# Designing a nanobody against a Paenibacillus DUF2004 protein

The target, a DUF2004 domain-containing protein from Paenibacillus: MTLFEELVNLLGNNVEIATIEGTEKLFQAFVEKYPVTRWGRIDWGVLKEKYETASIEGAAEIIDTKLKNSRLQKVNVLWNYSDAPSVQVELDQVINFIDDFITVGSDTWIVGLDFSFVIEFFHEGEITLGFLSL

The starting nanobody, numbered sequentially along its chain: QVQLAESGGGLVQPGGSLRLSCSASGGIFILLAMGWYRQAPGKQRELVASISAGTDGDTNYADSVKGRFTISRDNVEKRVYLEMNNLKPEDTAVYYCNAFGYGGEYWGQGTQVTVSS

Predicted complex (target, then binder):
């Protein structure tokens, strides 16, 4: 059983799994909102509001500060892993099971449905949160 | 793991044209920077052209090929192309598809281009 399949089993009815086509369209929309560098990483230098941390606890604190009263909102989770379709899930579920989410692929992006924010878990352990002015 | 496969090489006369194609699998293609390198016998591998990740695709070219070669990418078909025009004998080399992204750098096996009368 893959780590993606284990995550889906863990979440049960709390997760909606995208199609492969839907996942590709979601990546397209993502890079249109969050420009990437020539190396395929979000170009953090062009975002006017961003925060960095090295710990999950730090990330949760920033989430609670910037997104307060919003943990029940749905988010899309994208993985840098071609065999893992994106999933839609409540942000609270992602925070509560973050270790299970970030192990599915080398890098993980948690994106608001309106693309107003992104949380990146980079494969070297850096965590970056970015916010767009909508 | 990203896997790259080149095609379209061959023998062509000076002044002729070729179009190289590279298919990519195993990665998130829109997050890959793509490029073409070449290596002639006895020389080091050199950059020919590159195109950035994402949808806007900024390009870069070696001075020796500017105005003659065009790199492009197709994010739907997950391919990168090198359109080579006005070919010269000094363009003779093995051409390698290259990808750079999360997890590192990836190379194809190469395709031979020979420009000779």
């Amino acid at each position: 059983m893959t780590l993606f399949e284990e995550l889906v089993n863990l979440l049960g009815n709390n997760v909606e799994i995208a199609t492969i086509e839907g996942t590709e369209k979601l990546f397209q929309a993502f890079v249109e909102k969050y420009p990437v560098t020539r190396w395929g990483r979000i170009d953090w230098g062009v975002l006017k509001e961003k925060y960095e941390t090295a710990s999950i606890e730090g990330a949760a604190e920033i989430i609670d500060t910037k997104l307060k009263n919003s943990r029940l909102q749905k988010v899309n989770v994208l993985w840098n892993y071609s065999d893992a379709p994106s999933v839609q899930v409540e942000l609270d579920q992602v925070i509560n099971f973050i270790d299970d989410f970030i192990t599915v692929g080398s890098d993980t992006w948690i994106v608001g449905l309106d693309f107003s924010f992104v949380i990146e878990f980079f494969h070297e352990g850096e965590i970056t949160l970015g916010f767009l002015s909508l | 793991q990203v896997q790259l496969a080149e095609s379209g090489g061959g023998l062509v006369q000076p002044g002729g044209s070729l179009r190289l194609s590279c298919s990519a699998s195993g990665g998130i293609f829109i997050l890959l920077a793509m490029g073409w390198y070449r290596q002639a016998p006895g020389k080091q591998r050199e950059l020919v052209a590159s195109i950035s990740a994402g949808t806007d695709g900024d390009t870069n070219y070696a001075d020796s090929v500017k105005g003659r070669f065009t790199i492009s990418r197709d994010n739907v078909e997950k391919r990168v192309y090198l359109e080579m025009n006005n070919l010269k004998p000094e363009d003779t080399a093995v051409y390698y598809c290259n990808a750079f992204g999360y997890g590192g750098e990836y190379w194809g096996q190469g395709t031979q281009v020979t420009v000779s009368s």

All structures and binding effects here, however plausible, are computed rather than measured.

## The CDR2 and CDR3 loops

What do T55N and Y102L do together? Predicted affinity rises. In CDR2, Thr55 only grazes the target, whereas Asn55 hydrogen-bonds to the backbone of target Gln28. In CDR3, Leu102 gives up tyrosine's contact with target Asp107 and its hydrogen bond to Glu120, but still rests against Gly40, Arg41, Trp109 and Phe122. Binder Leu31 also gains contact with Gly40. The new hydrogen bond may outweigh the losses, though neither substitution is tested alone. This candidate becomes the incumbent.

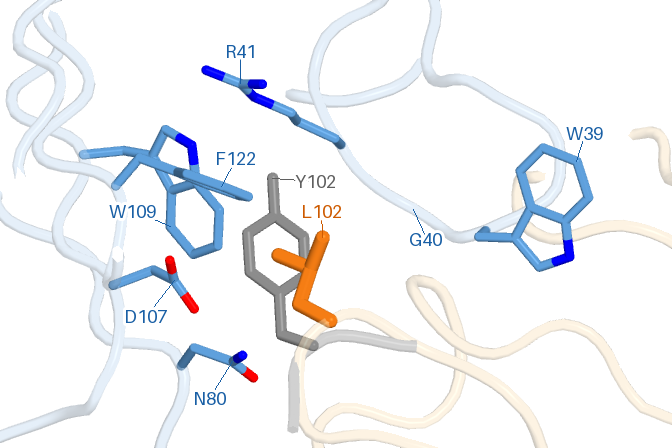
Y102L near target Gly40, Arg41, Trp109 and Phe122, with the old side chain gray, the new one orange and target residues blue. These views use one predicted model apiece and draw its polar contacts as dashes; the description keeps to bonds found in a majority of the models.

## CDR1 and the surface around target Phe27

How does the incumbent take L31F with L102V? Predicted affinity falls sharply. Its CDR1 residue Leu31 nestles against target Phe27, Gly40 and Trp109, and Leu102 shares the last two. Phenylalanine might crowd this patch while valine falls short of it, but the candidate has no reliable pose to check.

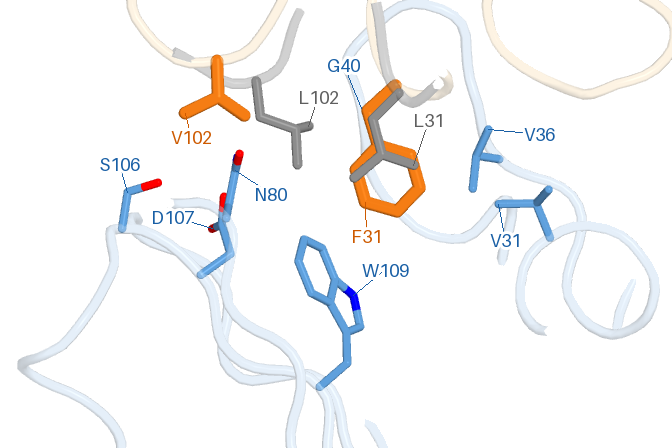
L31F and L102V beside target Val31, Gly40 and Trp109.

And if L31F is paired with N55Y? The pair is predicted to be very harmful, and no convincing complex emerges. Tyrosine replaces the amide that bonds to target Gln28, so either substitution could be responsible, although Phe31 is common to both setbacks.

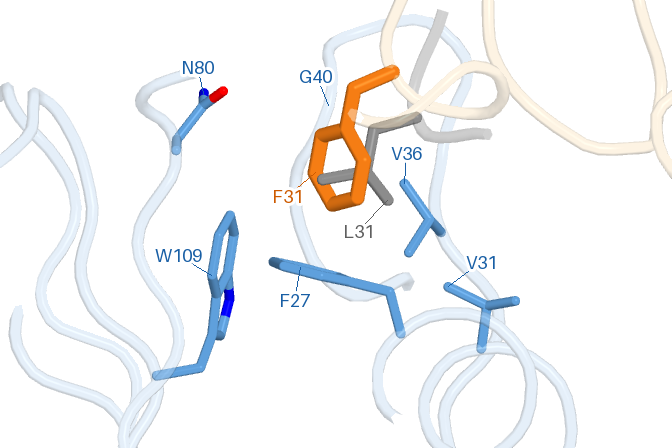
L31F among target Phe27, Val31, Gly40 and Trp109.

What about I28S, L31I and N55I? Again predicted affinity drops steeply, with the binder's placement uncertain. The incumbent's Ile28 lies against target Phe27 and Ser82, and serine offers much less nonpolar surface. Isoleucine branches closer to the backbone than Leu31 does, and at 55 its side chain cannot hydrogen-bond.

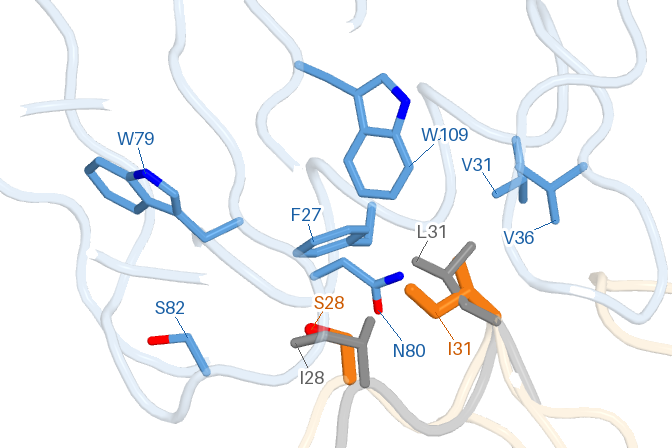
I28S and L31I near target Phe27, Ser82 and Trp109.

Where do L31V and F100Y lead? To a large fall in predicted affinity. Valine shortens the reach toward target Phe27 and Trp109, while tyrosine adds a hydroxyl to the CDR3 ring that leans on target Trp39. Without a trustworthy pose, the two effects cannot be separated.

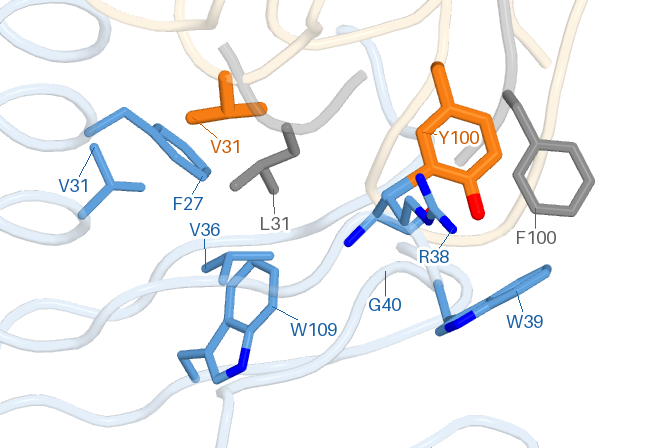
L31V and F100Y with target Phe27, Trp39 and Trp109.

How do G26A, I30F and S52K fare? They are predicted to be strongly harmful. In the incumbent, Gly26 bonds through its backbone to target Ser82, Ile30 meets Gln28 and Val31, and Ser52 sits against Arg38. No dependable pose results, perhaps because all three add bulk and lysine brings positive charge toward an arginine.

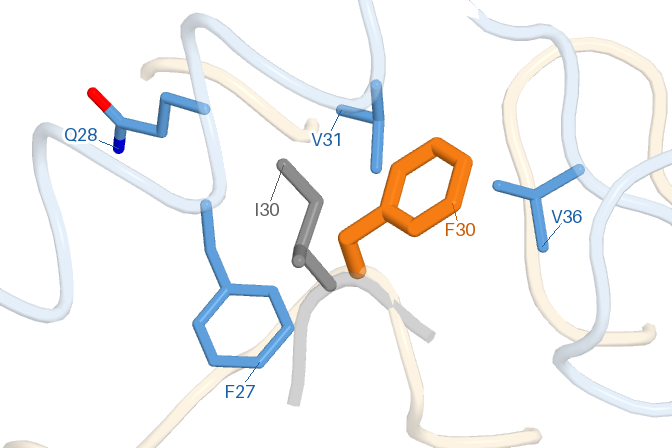
I30F beside target Phe27, Gln28 and Val31.

## Target Trp39 and the flanking contacts

What happens with G26S and F100L? Predicted affinity falls a long way, and the binder shifts. Ser26 merely brushes target Glu24 in place of glycine's bond to Ser82, and Leu100 finds no lasting partner after losing Trp39. Binder Ile28, Ile30 and Leu102 lose target Ser82, Gln28 and Gly40, respectively. New contacts, from binder Asn55 to target Pro35 and Val36 and a salt bridge from Asp58 to target Arg38, apparently cannot compensate.

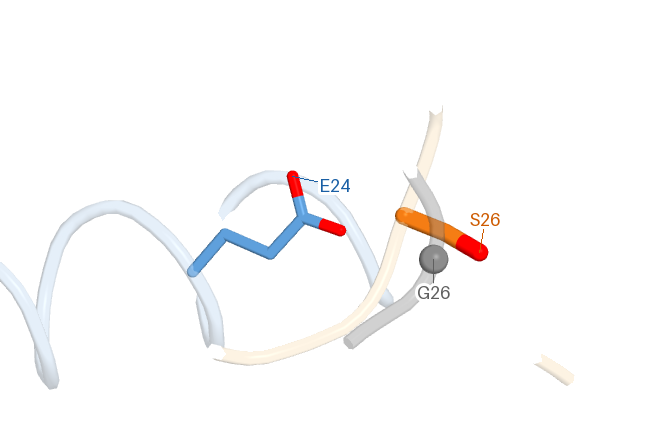
G26S near target Glu24, with the old binder laid onto the new pose.

What does L31I bring alongside F100E? A heavy loss of predicted affinity, with no credible binding arrangement. Glutamate puts a charge where a ring met target Trp39, plausibly a poor trade, and isoleucine again reshapes the contact with target Phe27 and Trp109.

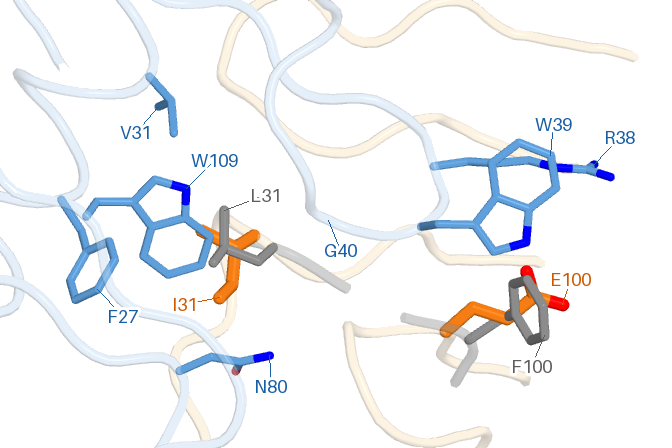
L31I and F100E around target Phe27, Trp39 and Trp109.

How does CDR3 respond to F100W and L102A? This pair is predicted to be harmful, though less drastically. Trp100 keeps the aromatic contact with target Trp39. Ala102, however, loses all of leucine's partners and only skims target Asn80. It is the likelier culprit, since a methyl group offers little packing and no hydrogen bond in exchange.

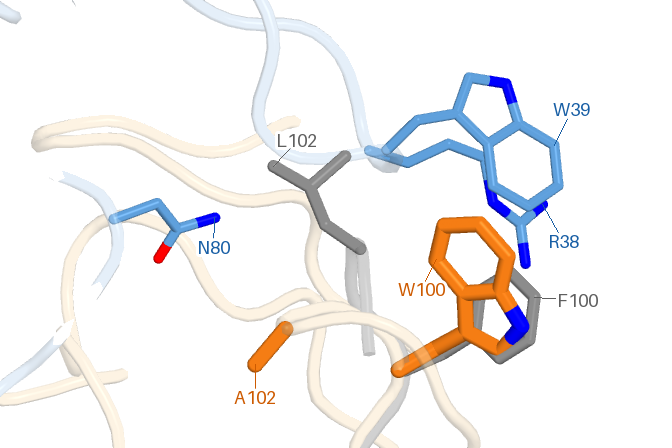
F100W and L102A near target Trp39 and Asn80, with the old binder laid onto the new pose.

## CDR1 near target Ser82, and its partner loops

What follows from G26D and I30V? Predicted affinity plunges, and the pose is unresolved. Aspartate adds charge and restricts the backbone that bonds to target Ser82, while valine trims the side chain touching target Gln28 and Val31. Either could matter.

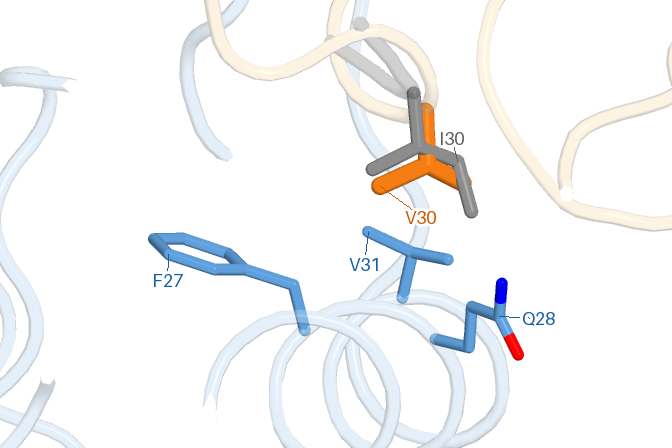
I30V next to target Phe27, Gln28 and Val31.

What is the effect of G27P with A53D? It is predicted to be severely harmful. The incumbent's Gly27 lightly touches target Ser82, and Ala53 in CDR2 shares a backbone-to-backbone hydrogen bond with target Arg38. Proline may distort CDR1, and aspartate may not fit despite the nearby positive charge, but no firm pose settles it.

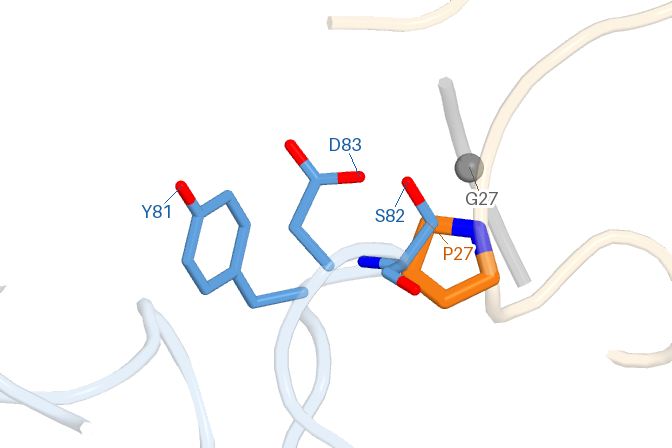
G27P near target Tyr81, Ser82 and Asp83, with the variant laid onto the earlier design's pose.

How about I28T and L102Y? Predicted affinity falls far, leaving no well-defined complex. Tyr102 makes plenty of contacts in the starting design, so suspicion rests more on Thr28, which is smaller and more polar than the isoleucine against target Phe27.

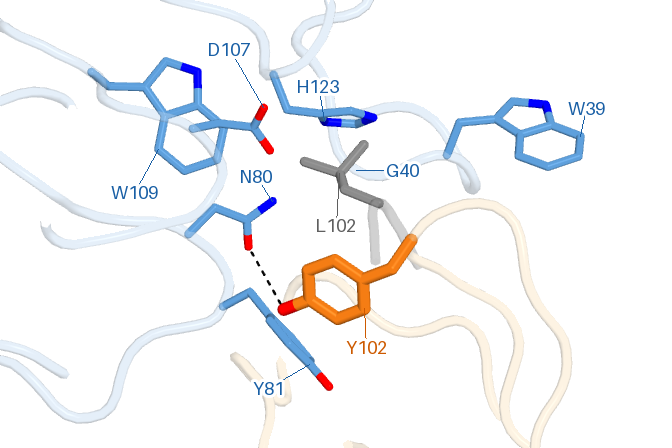
L102Y among target Gly40, Asp107 and Trp109.

What comes of G26L, I28L and A33I? The trio is predicted to be very harmful, and the binder cannot be placed with confidence. Leu26 replaces a flexible glycine, Leu28 changes the shape presented to target Phe27, and Ile33 enlarges an alanine already touching target Arg38. Extra hydrophobic bulk seems no substitute for fit.

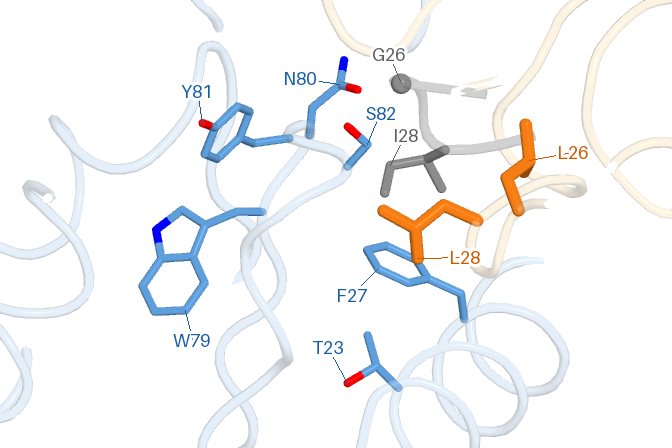
G26L and I28L near target Phe27, Tyr81 and Ser82.

Where do L31T and L102N leave the design? Far lower in predicted affinity, with no reliable pose. Both leucines that contact target Gly40 and Trp109 turn polar at once, which may leave that surface poorly covered.

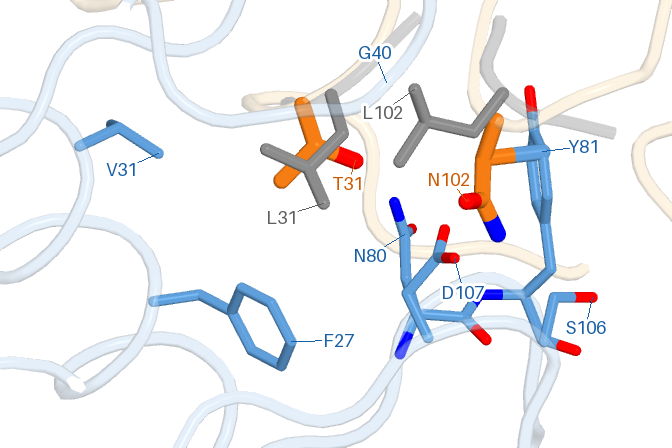
L31T and L102N near target Phe27, Gly40 and Asp107.

And I28T, N55T and L102G? Predicted affinity declines sharply, and the docking is again uncertain. Thr28 once more reduces the nonpolar surface facing target Phe27, Thr55 restores a residue that originally made no bond to target Gln28, and Gly102 has no side chain to offer.

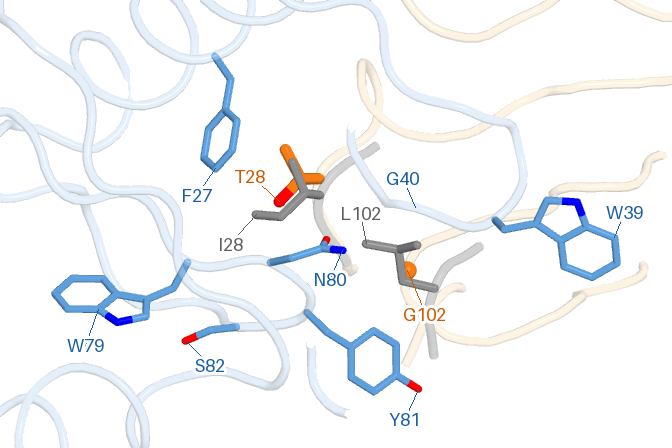
I28T and L102G with target Phe27, Gly40 and Ser82.

## CDR2 between target Gln28 and Arg38

What do S52G, N55H and L102S do? Together they are predicted to be helpful. His55 keeps the hydrogen bond to the backbone of target Gln28 and adds packing against Gln28, Val31 and Glu32. Gly52 makes only faint contact with target Arg38, possibly leaving room for binder Asp58, which gains packing and a salt bridge there. Ser102 trades leucine's packing for a hydrogen bond to target Ser106, so bulk at 102 appears dispensable. The backbone bond to target Ser82 passes from binder Gly26 to Gly27. No substitution can take sole credit, and all three carry into the new incumbent.

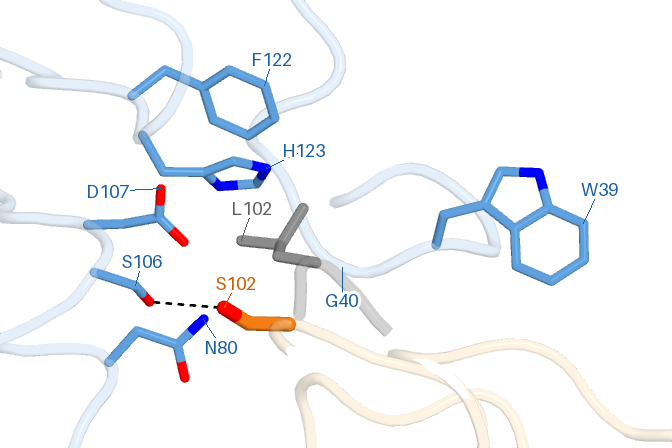
L102S near target Gly40, Ser106 and Asp107.

How does this incumbent respond to I51T, G54L and D58N in CDR2? Predicted affinity falls steeply, and the pose moves. Thr51 loses isoleucine's faint touch on target Arg38. Neutral Asn58 still rests against that arginine but lacks aspartate's salt bridge and backbone hydrogen bond. Where Gly54 only skirted target Val31 and Val36, Leu54 presses on both and on Phe27, perhaps displacing the binder. Binder Ile30 gains target Phe27 and His55 gains Val36, but Ser50 loses its bond to Arg38, Gly27 its bond to Ser82, and Leu31 its contact with Gly40.

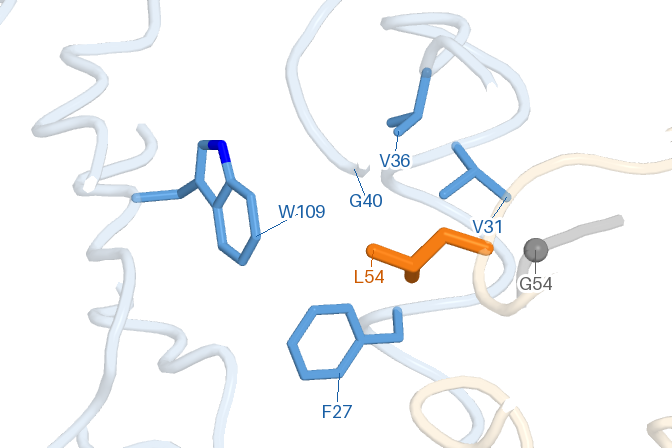
G54L against target Phe27, Val31 and Val36, with the old binder laid onto the new pose.

## The whole interface

The best design overall carries S52G, T55H and Y102S relative to the start, with a confidently modelled interface and much higher predicted affinity.

Its sequence: QVQLAESGGGLVQPGGSLRLSCSASGGIFILLAMGWYRQAPGKQRELVASIGAGHDGDTNYADSVKGRFTISRDNVEKRVYLEMNNLKPEDTAVYYCNAFGSGGEYWGQGTQVTVSS

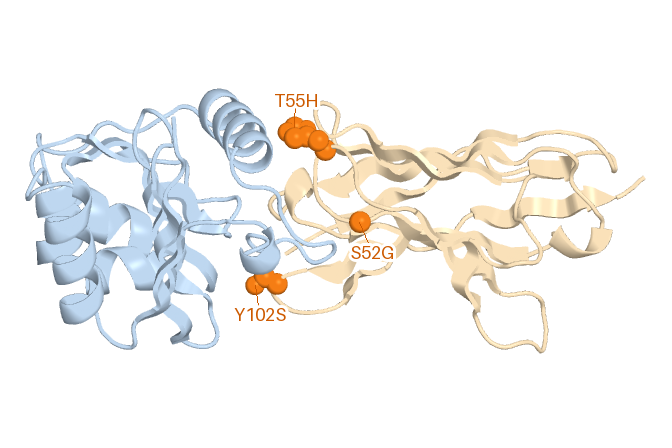
The final complex, with the target pale blue, the binder pale orange and side chains that differ from the start as orange spheres.

What does this target want? The predictions favor aliphatic CDR1 side chains: Ile28 and Leu31 against target Phe27, with Leu31 also reaching Trp109, and Ile30 against Gln28 and Val31. They favor glycines at binder positions 26 and 27, beside target Ser82, and an aromatic at 100 against target Trp39.

In CDR2, they favor small residues at 52 to 54, with Ser50, the Ala53 backbone and acidic Asp58 holding target Arg38. Position 55 does best with a side chain that bonds to the target's Gln28 backbone, especially histidine, which also packs along that helix. Binder position 102 accepts either leucine's packing or serine's hydrogen bond to target Ser106. The framework, never varied here, adds Asn75 at target Gln28 and a salt bridge from Lys78 to target Glu24.

The predictions argue against reshaping CDR1, crowding positions 52 to 54, neutralizing Asp58 or removing the ring at 100. Because every candidate combines substitutions, these are patterns across designs, and no single residue's effect is isolated.